# Minibinder design against Lachnotalea glycerini signal peptidase I

The target is signal peptidase I from Lachnotalea glycerini, possibly a single domain of it. The site comprises an N-terminal strand, a helix rich in phenylalanine, and neighbouring strands and loops.

Target sequence: MQDGRFDLDSSSAKDFMSFLFEKKKINKIKIIGKSMEPTIMKGEVVRFENDISNLKVGDIVLFFNKDHLTTHRICEIILNYNTKYYITRGDSENSGVEKIKEEIILGKVLL

Starting minibinder, 93 residues: QINIKIYEYENRIEVIVYYDDYRLTLTLPLPSPEDGDGSVEVDPEELKEAIKDLFREIAKEAEKRAEKEKREDYIELFKEVFKEKIKEYKEEQ

All structures and binding effects described here are computed, not measured. Each variant is made from and compared with the reference, the best design so far. Changes always refer to binder residues.

## 1. I75E

I75, in the binder's second helix, rests against target D3 and G4. With glutamate here, the variant is predicted to bind much more weakly. E75 keeps the G4 contact and hydrogen-bonds to the target R5 backbone, but leaves D3. Placing an acid near that aspartate probably costs more than the new bond returns.

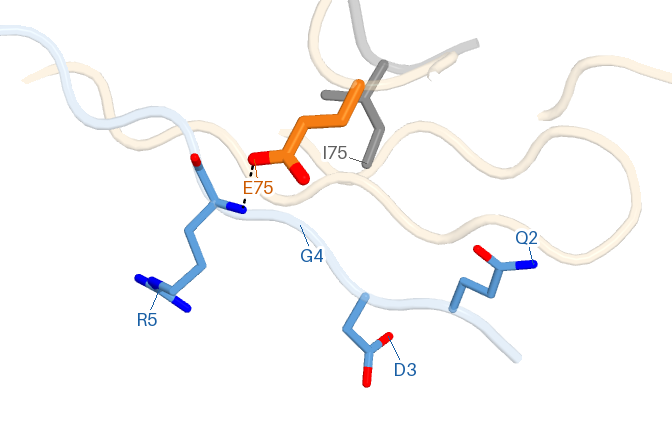
I75E beside target Q2, D3, G4 and R5, with the old side chain gray, the new one orange and target residues blue. In every panel, a dashed line is a polar contact in that particular model; the description keeps to bonds found in a majority of the models.

## 2. R23E

R23, on the binder's third strand, touches target M1, forms a salt bridge with D3 and pairs with the backbone of Q2 and G4. The modelled interface deteriorates sharply. Backbone pairing survives, but the M1 contact goes and E23 sits near D3, likely turning attraction into repulsion.

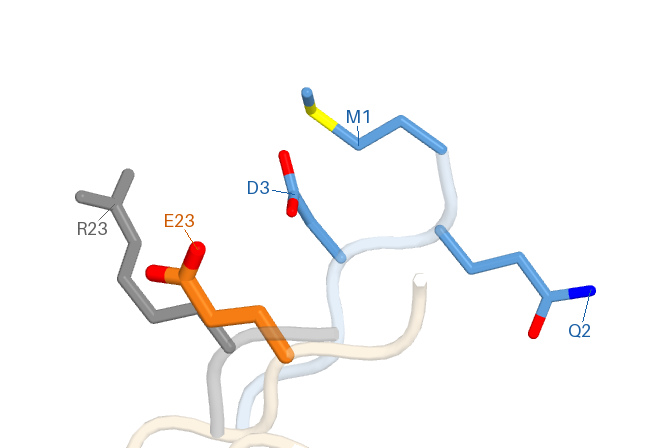
R23E with target M1, Q2 and D3.

## 3. R23N+E41W

Binder R23 forms the salt bridge to target D3, while loop residue E41 bonds to the target K30 backbone and touches I32. Predicted binding is much weaker. N23 hydrogen-bonds to D3 and W41 adds packing against K30, but binder T27 loses its hydrogen bonds to target F6, D7 and L8. The missing salt bridge and loosened strand may both matter.

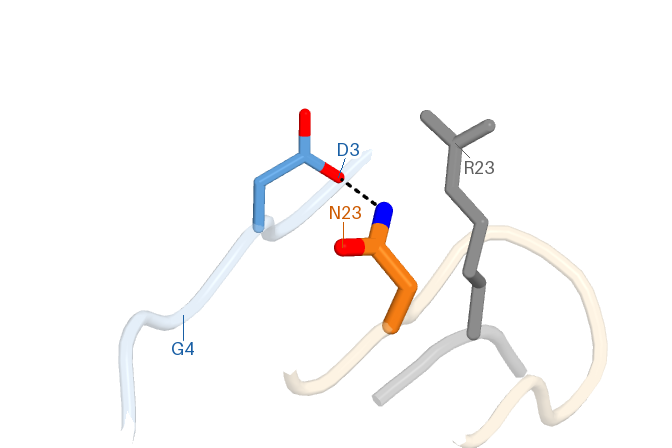
R23N near target D3 and G4, with the old binder laid onto the new pose.

## 4. D37K+A50L

Binder loop residue D37 hydrogen-bonds to target S95 and the G96 backbone, close to E98. A50, in the binder's first helix, meets target L20 and K24. The pair is predicted to bind far more weakly. No reliable bound arrangement emerges, so contacts cannot explain the loss.

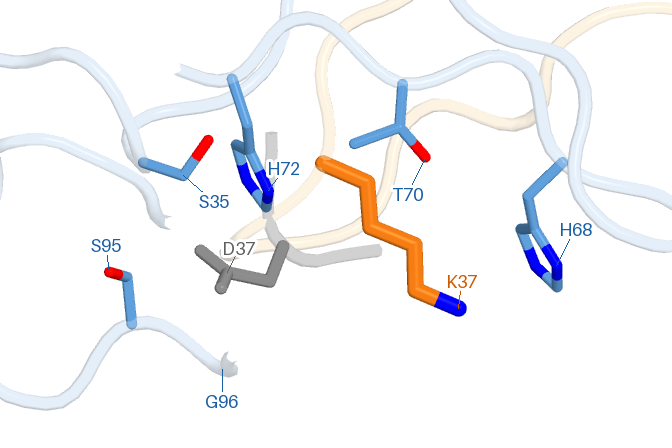
D37K among target S35, H72, S95 and G96.

## 5. D37N+V42F

Binder D37 bonds to target S95 and G96, and V42, in the same loop, lies against target F21 and I26. Here the modelled interface deteriorates. N37 only grazes the target. F42 additionally reaches target I29, F48 and L69, but binder V40 loses its backbone bond to L69. The extra packing may not repay the lost hydrogen bonds.

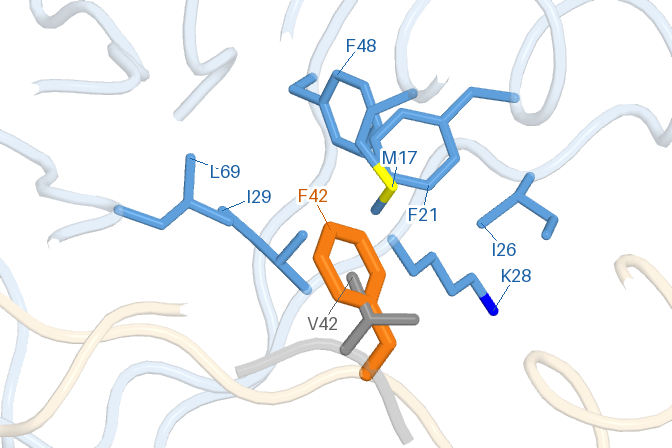
V42F with target F21, I26, I29, F48 and L69.

## 6. E57N+I86E

On the binder's helices, E57 forms salt bridges with target K23 and K24, and I86 contacts target F16 and F19. This variant is predicted to bind much more weakly, and its placement is uncertain. Losing the charge pairing or pressing an acid against aromatic rings could each be responsible.

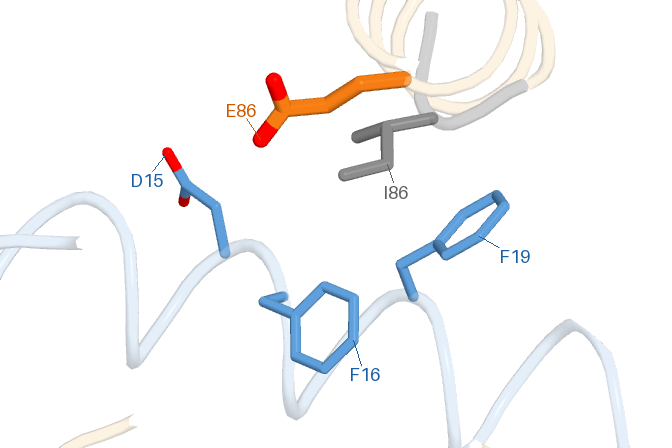
I86E beside target D15, F16 and F19.

## 7. D53V+K90R

D53, in the binder's first helix, only brushes target K24; K90, in the second, forms a salt bridge with target D15. The modelled interface deteriorates severely. With no dependable pose to inspect, the cause is unclear, and the starting design remains the reference.

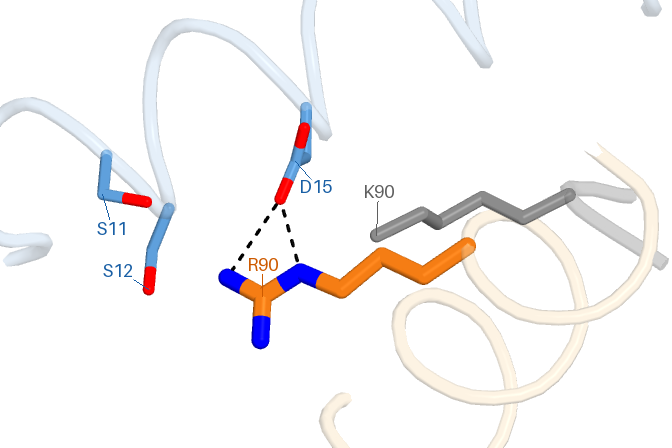
K90R with target S11, S12 and D15.

## 8. S39G

Binder loop residue S39 pairs with the backbone of target I32 and G33 and leans on I32. The glycine variant is predicted to bind more tightly and becomes the reference. G39 keeps the backbone bonds without the packing, and binder D35 gains a salt bridge to target K42. Glycine's wider range of backbone angles may let the loop settle with less strain.

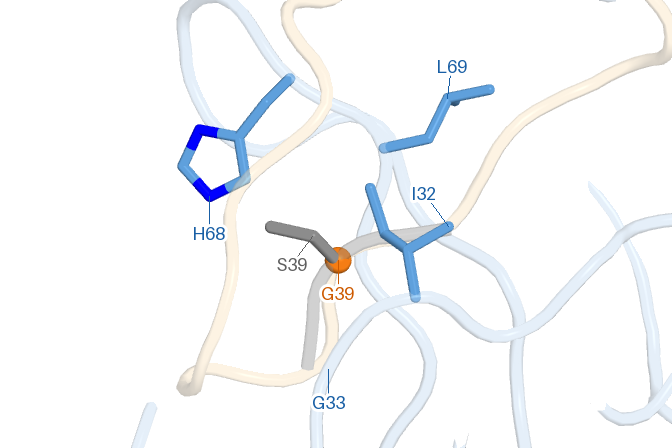
S39G near target I32, G33, H68 and L69.

## 9. P31F+L47F

Binder loop residue P31 sits against target F64, H68 and L69, while L47, in the first helix, skims target M17, L20 and F21. Predicted binding weakens greatly. F47 now packs against M17 and L20, but F31 makes only glancing contact, and the salt bridge to target K42 disappears. Replacing the compact proline may disturb the loop.

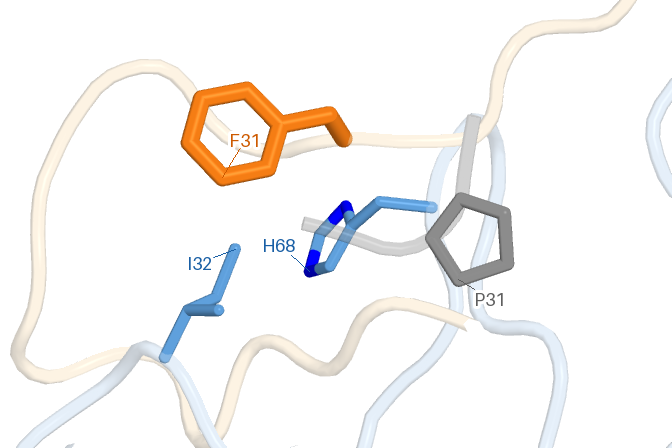
P31F near target I32 and H68, with the old binder laid onto the new pose.

## 10. L54F

From the binder's first helix, L54 nestles among target F16, F19 and L20. The modelled interface deteriorates markedly. F54 retains F16 and F19 but loses L20, and binder K85 comes away from target F19. A rigid ring seems to fit this patch less well than branched leucine, although both are hydrophobic.

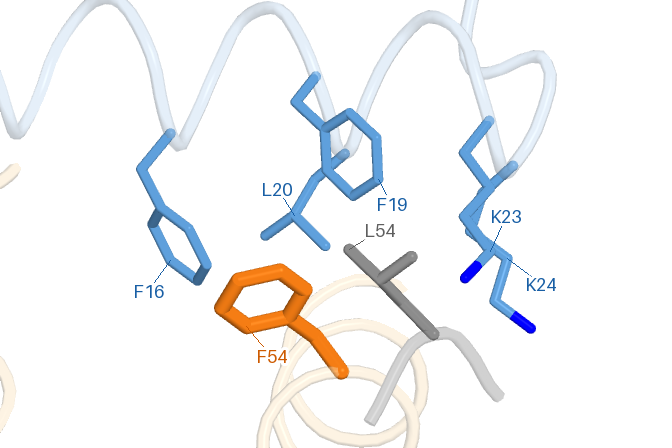
L54F against target F16, F19 and L20.

## 11. L30F+F55M

In the current reference, binder loop residue L30 only grazes target D67, and F55, in the first helix, contacts target F16. The modelled interface improves, and both changes are carried forward. F30 packs against target M17, F64 and L69, while M55 maintains the F16 contact. Filling that hydrophobic patch is a plausible explanation, though neither change is tested alone.

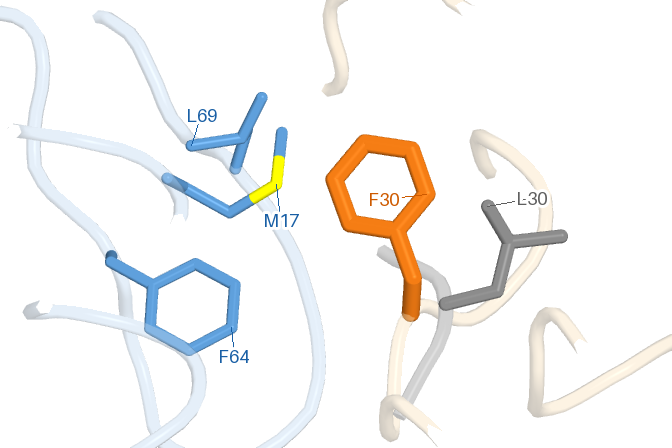
L30F with target M17, F64 and L69.

## 12. P31K+K79E

Binder P31 now touches target D67 and H68. K79, in the binder's second helix, lies on target F6 and bonds to the R5 backbone. The variant is predicted to bind more tightly and takes over as the reference. K31 makes a backbone hydrogen bond with D67, and E79 keeps only the F6 contact. Unlike proline, lysine has a backbone NH to donate, which may help, but the changes' contributions cannot be separated.

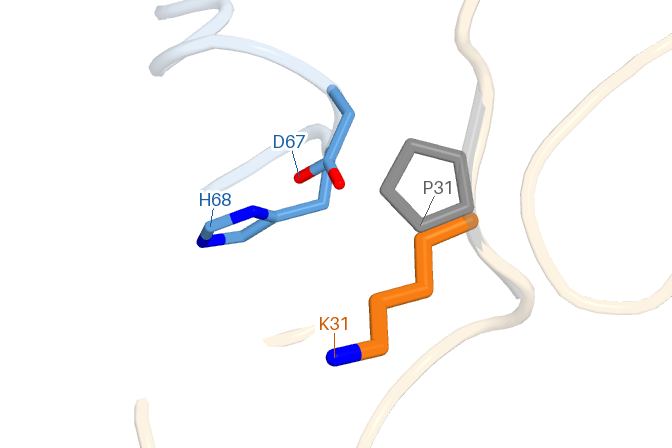
P31K beside target D67 and H68.

## 13. Y22H

Y22, on the binder's third strand, rests on target Q2. Predicted binding is essentially unchanged, so the reference keeps tyrosine. H22 preserves the contact and adds a hydrogen bond to Q2, which perhaps gains little in competition with water.

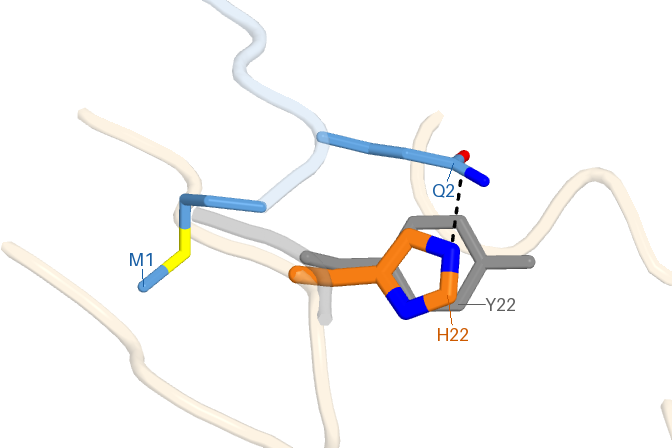
Y22H with target M1 and Q2.

## 14. L54M+E57P

Binder L54 contacts target F16, F19 and L20, and binder E57 pairs with the charge of target K24. A large deterioration of the modelled interface follows. M54 trades F16 for target K23, and P57 has no lasting contact. Proline may also distort the first helix, compounding the lost salt bridge and altered packing.

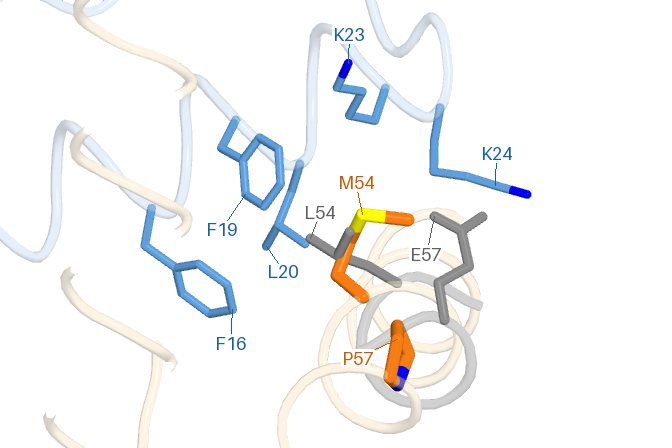
L54M+E57P facing target F16, F19, L20, K23 and K24.

## 15. D37R+F82I

Binder D37 bonds to the target G96 backbone near E98, while F82, in the second helix, touches target F6, L8 and F16. This combination is predicted to bind more weakly. R37 hardly engages the target, I82 misses L8, and binder T27 loses hydrogen bonds to target F6 and D7. These losses probably outweigh any relief of repulsion from E98.

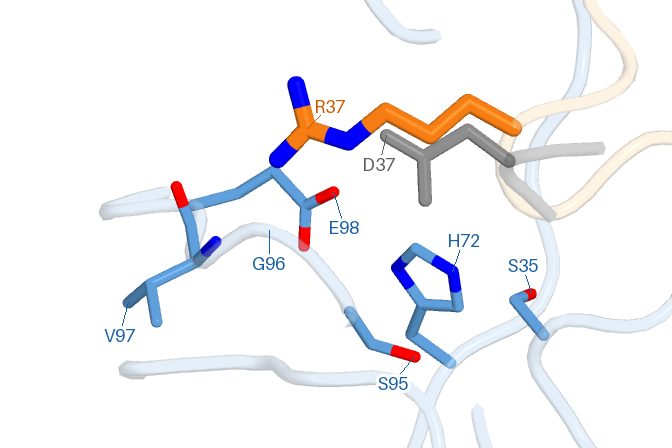
D37R among target S35, H72, G96 and E98.

## 16. T27H

Binder strand residue T27 pairs with the backbone of target F6 and L8 and hydrogen-bonds to R5 and D7. The modelled interface holds about level, and the reference stays. H27 reproduces these bonds, suggesting that either polar side chain can serve.

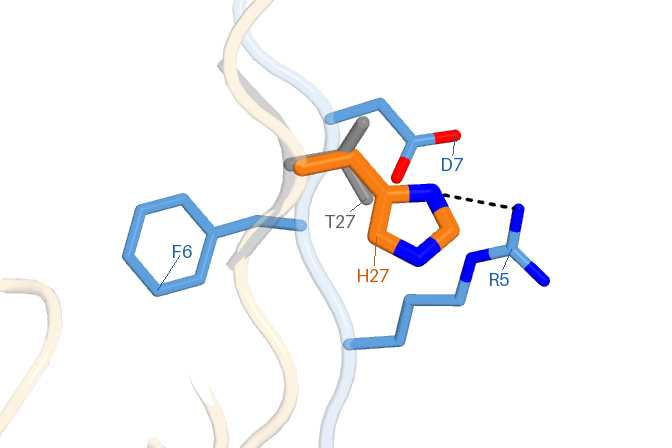
T27H alongside target R5, F6 and D7.

## 17. F30L+E41Y

Binder F30 lies against target M17, F64 and L69; binder E41 meets target I32 and the K30 backbone. The variant is predicted to bind much more weakly. L30 makes no stable contact, Y41 adds packing on K30, and binder D21 and R23 lose their backbone bonds to target Q2. Vacating the hydrophobic patch likely contributes, although an aromatic residue at 41 also accompanies the loss in variant 3.

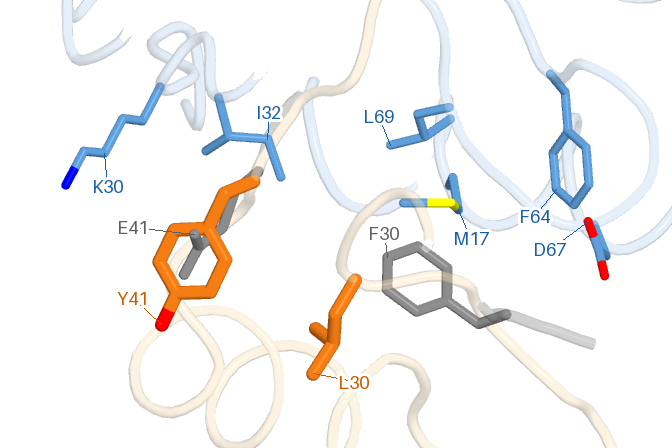
F30L+E41Y with target M17, K30, I32, F64 and L69.

## What the predictions favor

The best design is variant 12, which carries L30F+P31K+S39G+F55M+K79E. It is predicted to bind much more tightly than the start, with a confidently modelled interface.

Final sequence: QINIKIYEYENRIEVIVYYDDYRLTLTLPFKSPEDGDGGVEVDPEELKEAIKDLMREIAKEAEKRAEKEKREDYIELFEEVFKEKIKEYKEEQ

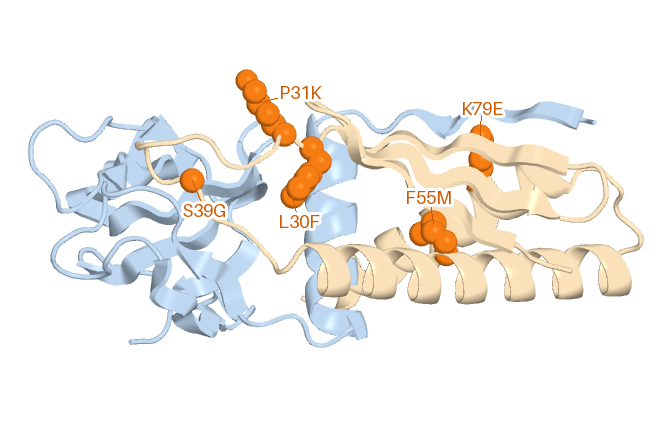
The final complex, with the target pale blue, the binder pale orange and side chains that differ from the start as orange spheres.

The predictions favor a binder strand that pairs with target Q2 to L8 through the backbone of positions 21, 23, 25 and 27. Arginine at 23 complements target D3, and nonpolar isoleucine suits nearby position 75. Binder positions 22 and 27 tolerate histidine.

The target's hydrophobic face, around F6, L8, F16, F19 and L20, is covered by binder L54, M55, F82 and I86. Shape appears to matter, since leucine is clearly preferred to phenylalanine at 54. At the edges, binder E57 and K90 form salt bridges with target K24 and D15.

In the binder loop, the favored combination has an aromatic ring at 30 against target M17, F64 and L69, a backbone bond from 31 to target D67, glycine at 39 and compact hydrophobic residues at 40 and 42.

The predictions argue most directly against glutamate at binder positions 23 or 75 and phenylalanine at 54. Replacing binder D37, or introducing aromatics at 31 or 41, proline at 57 or an acid at 86, also looks unfavorable, although that evidence comes only from paired changes.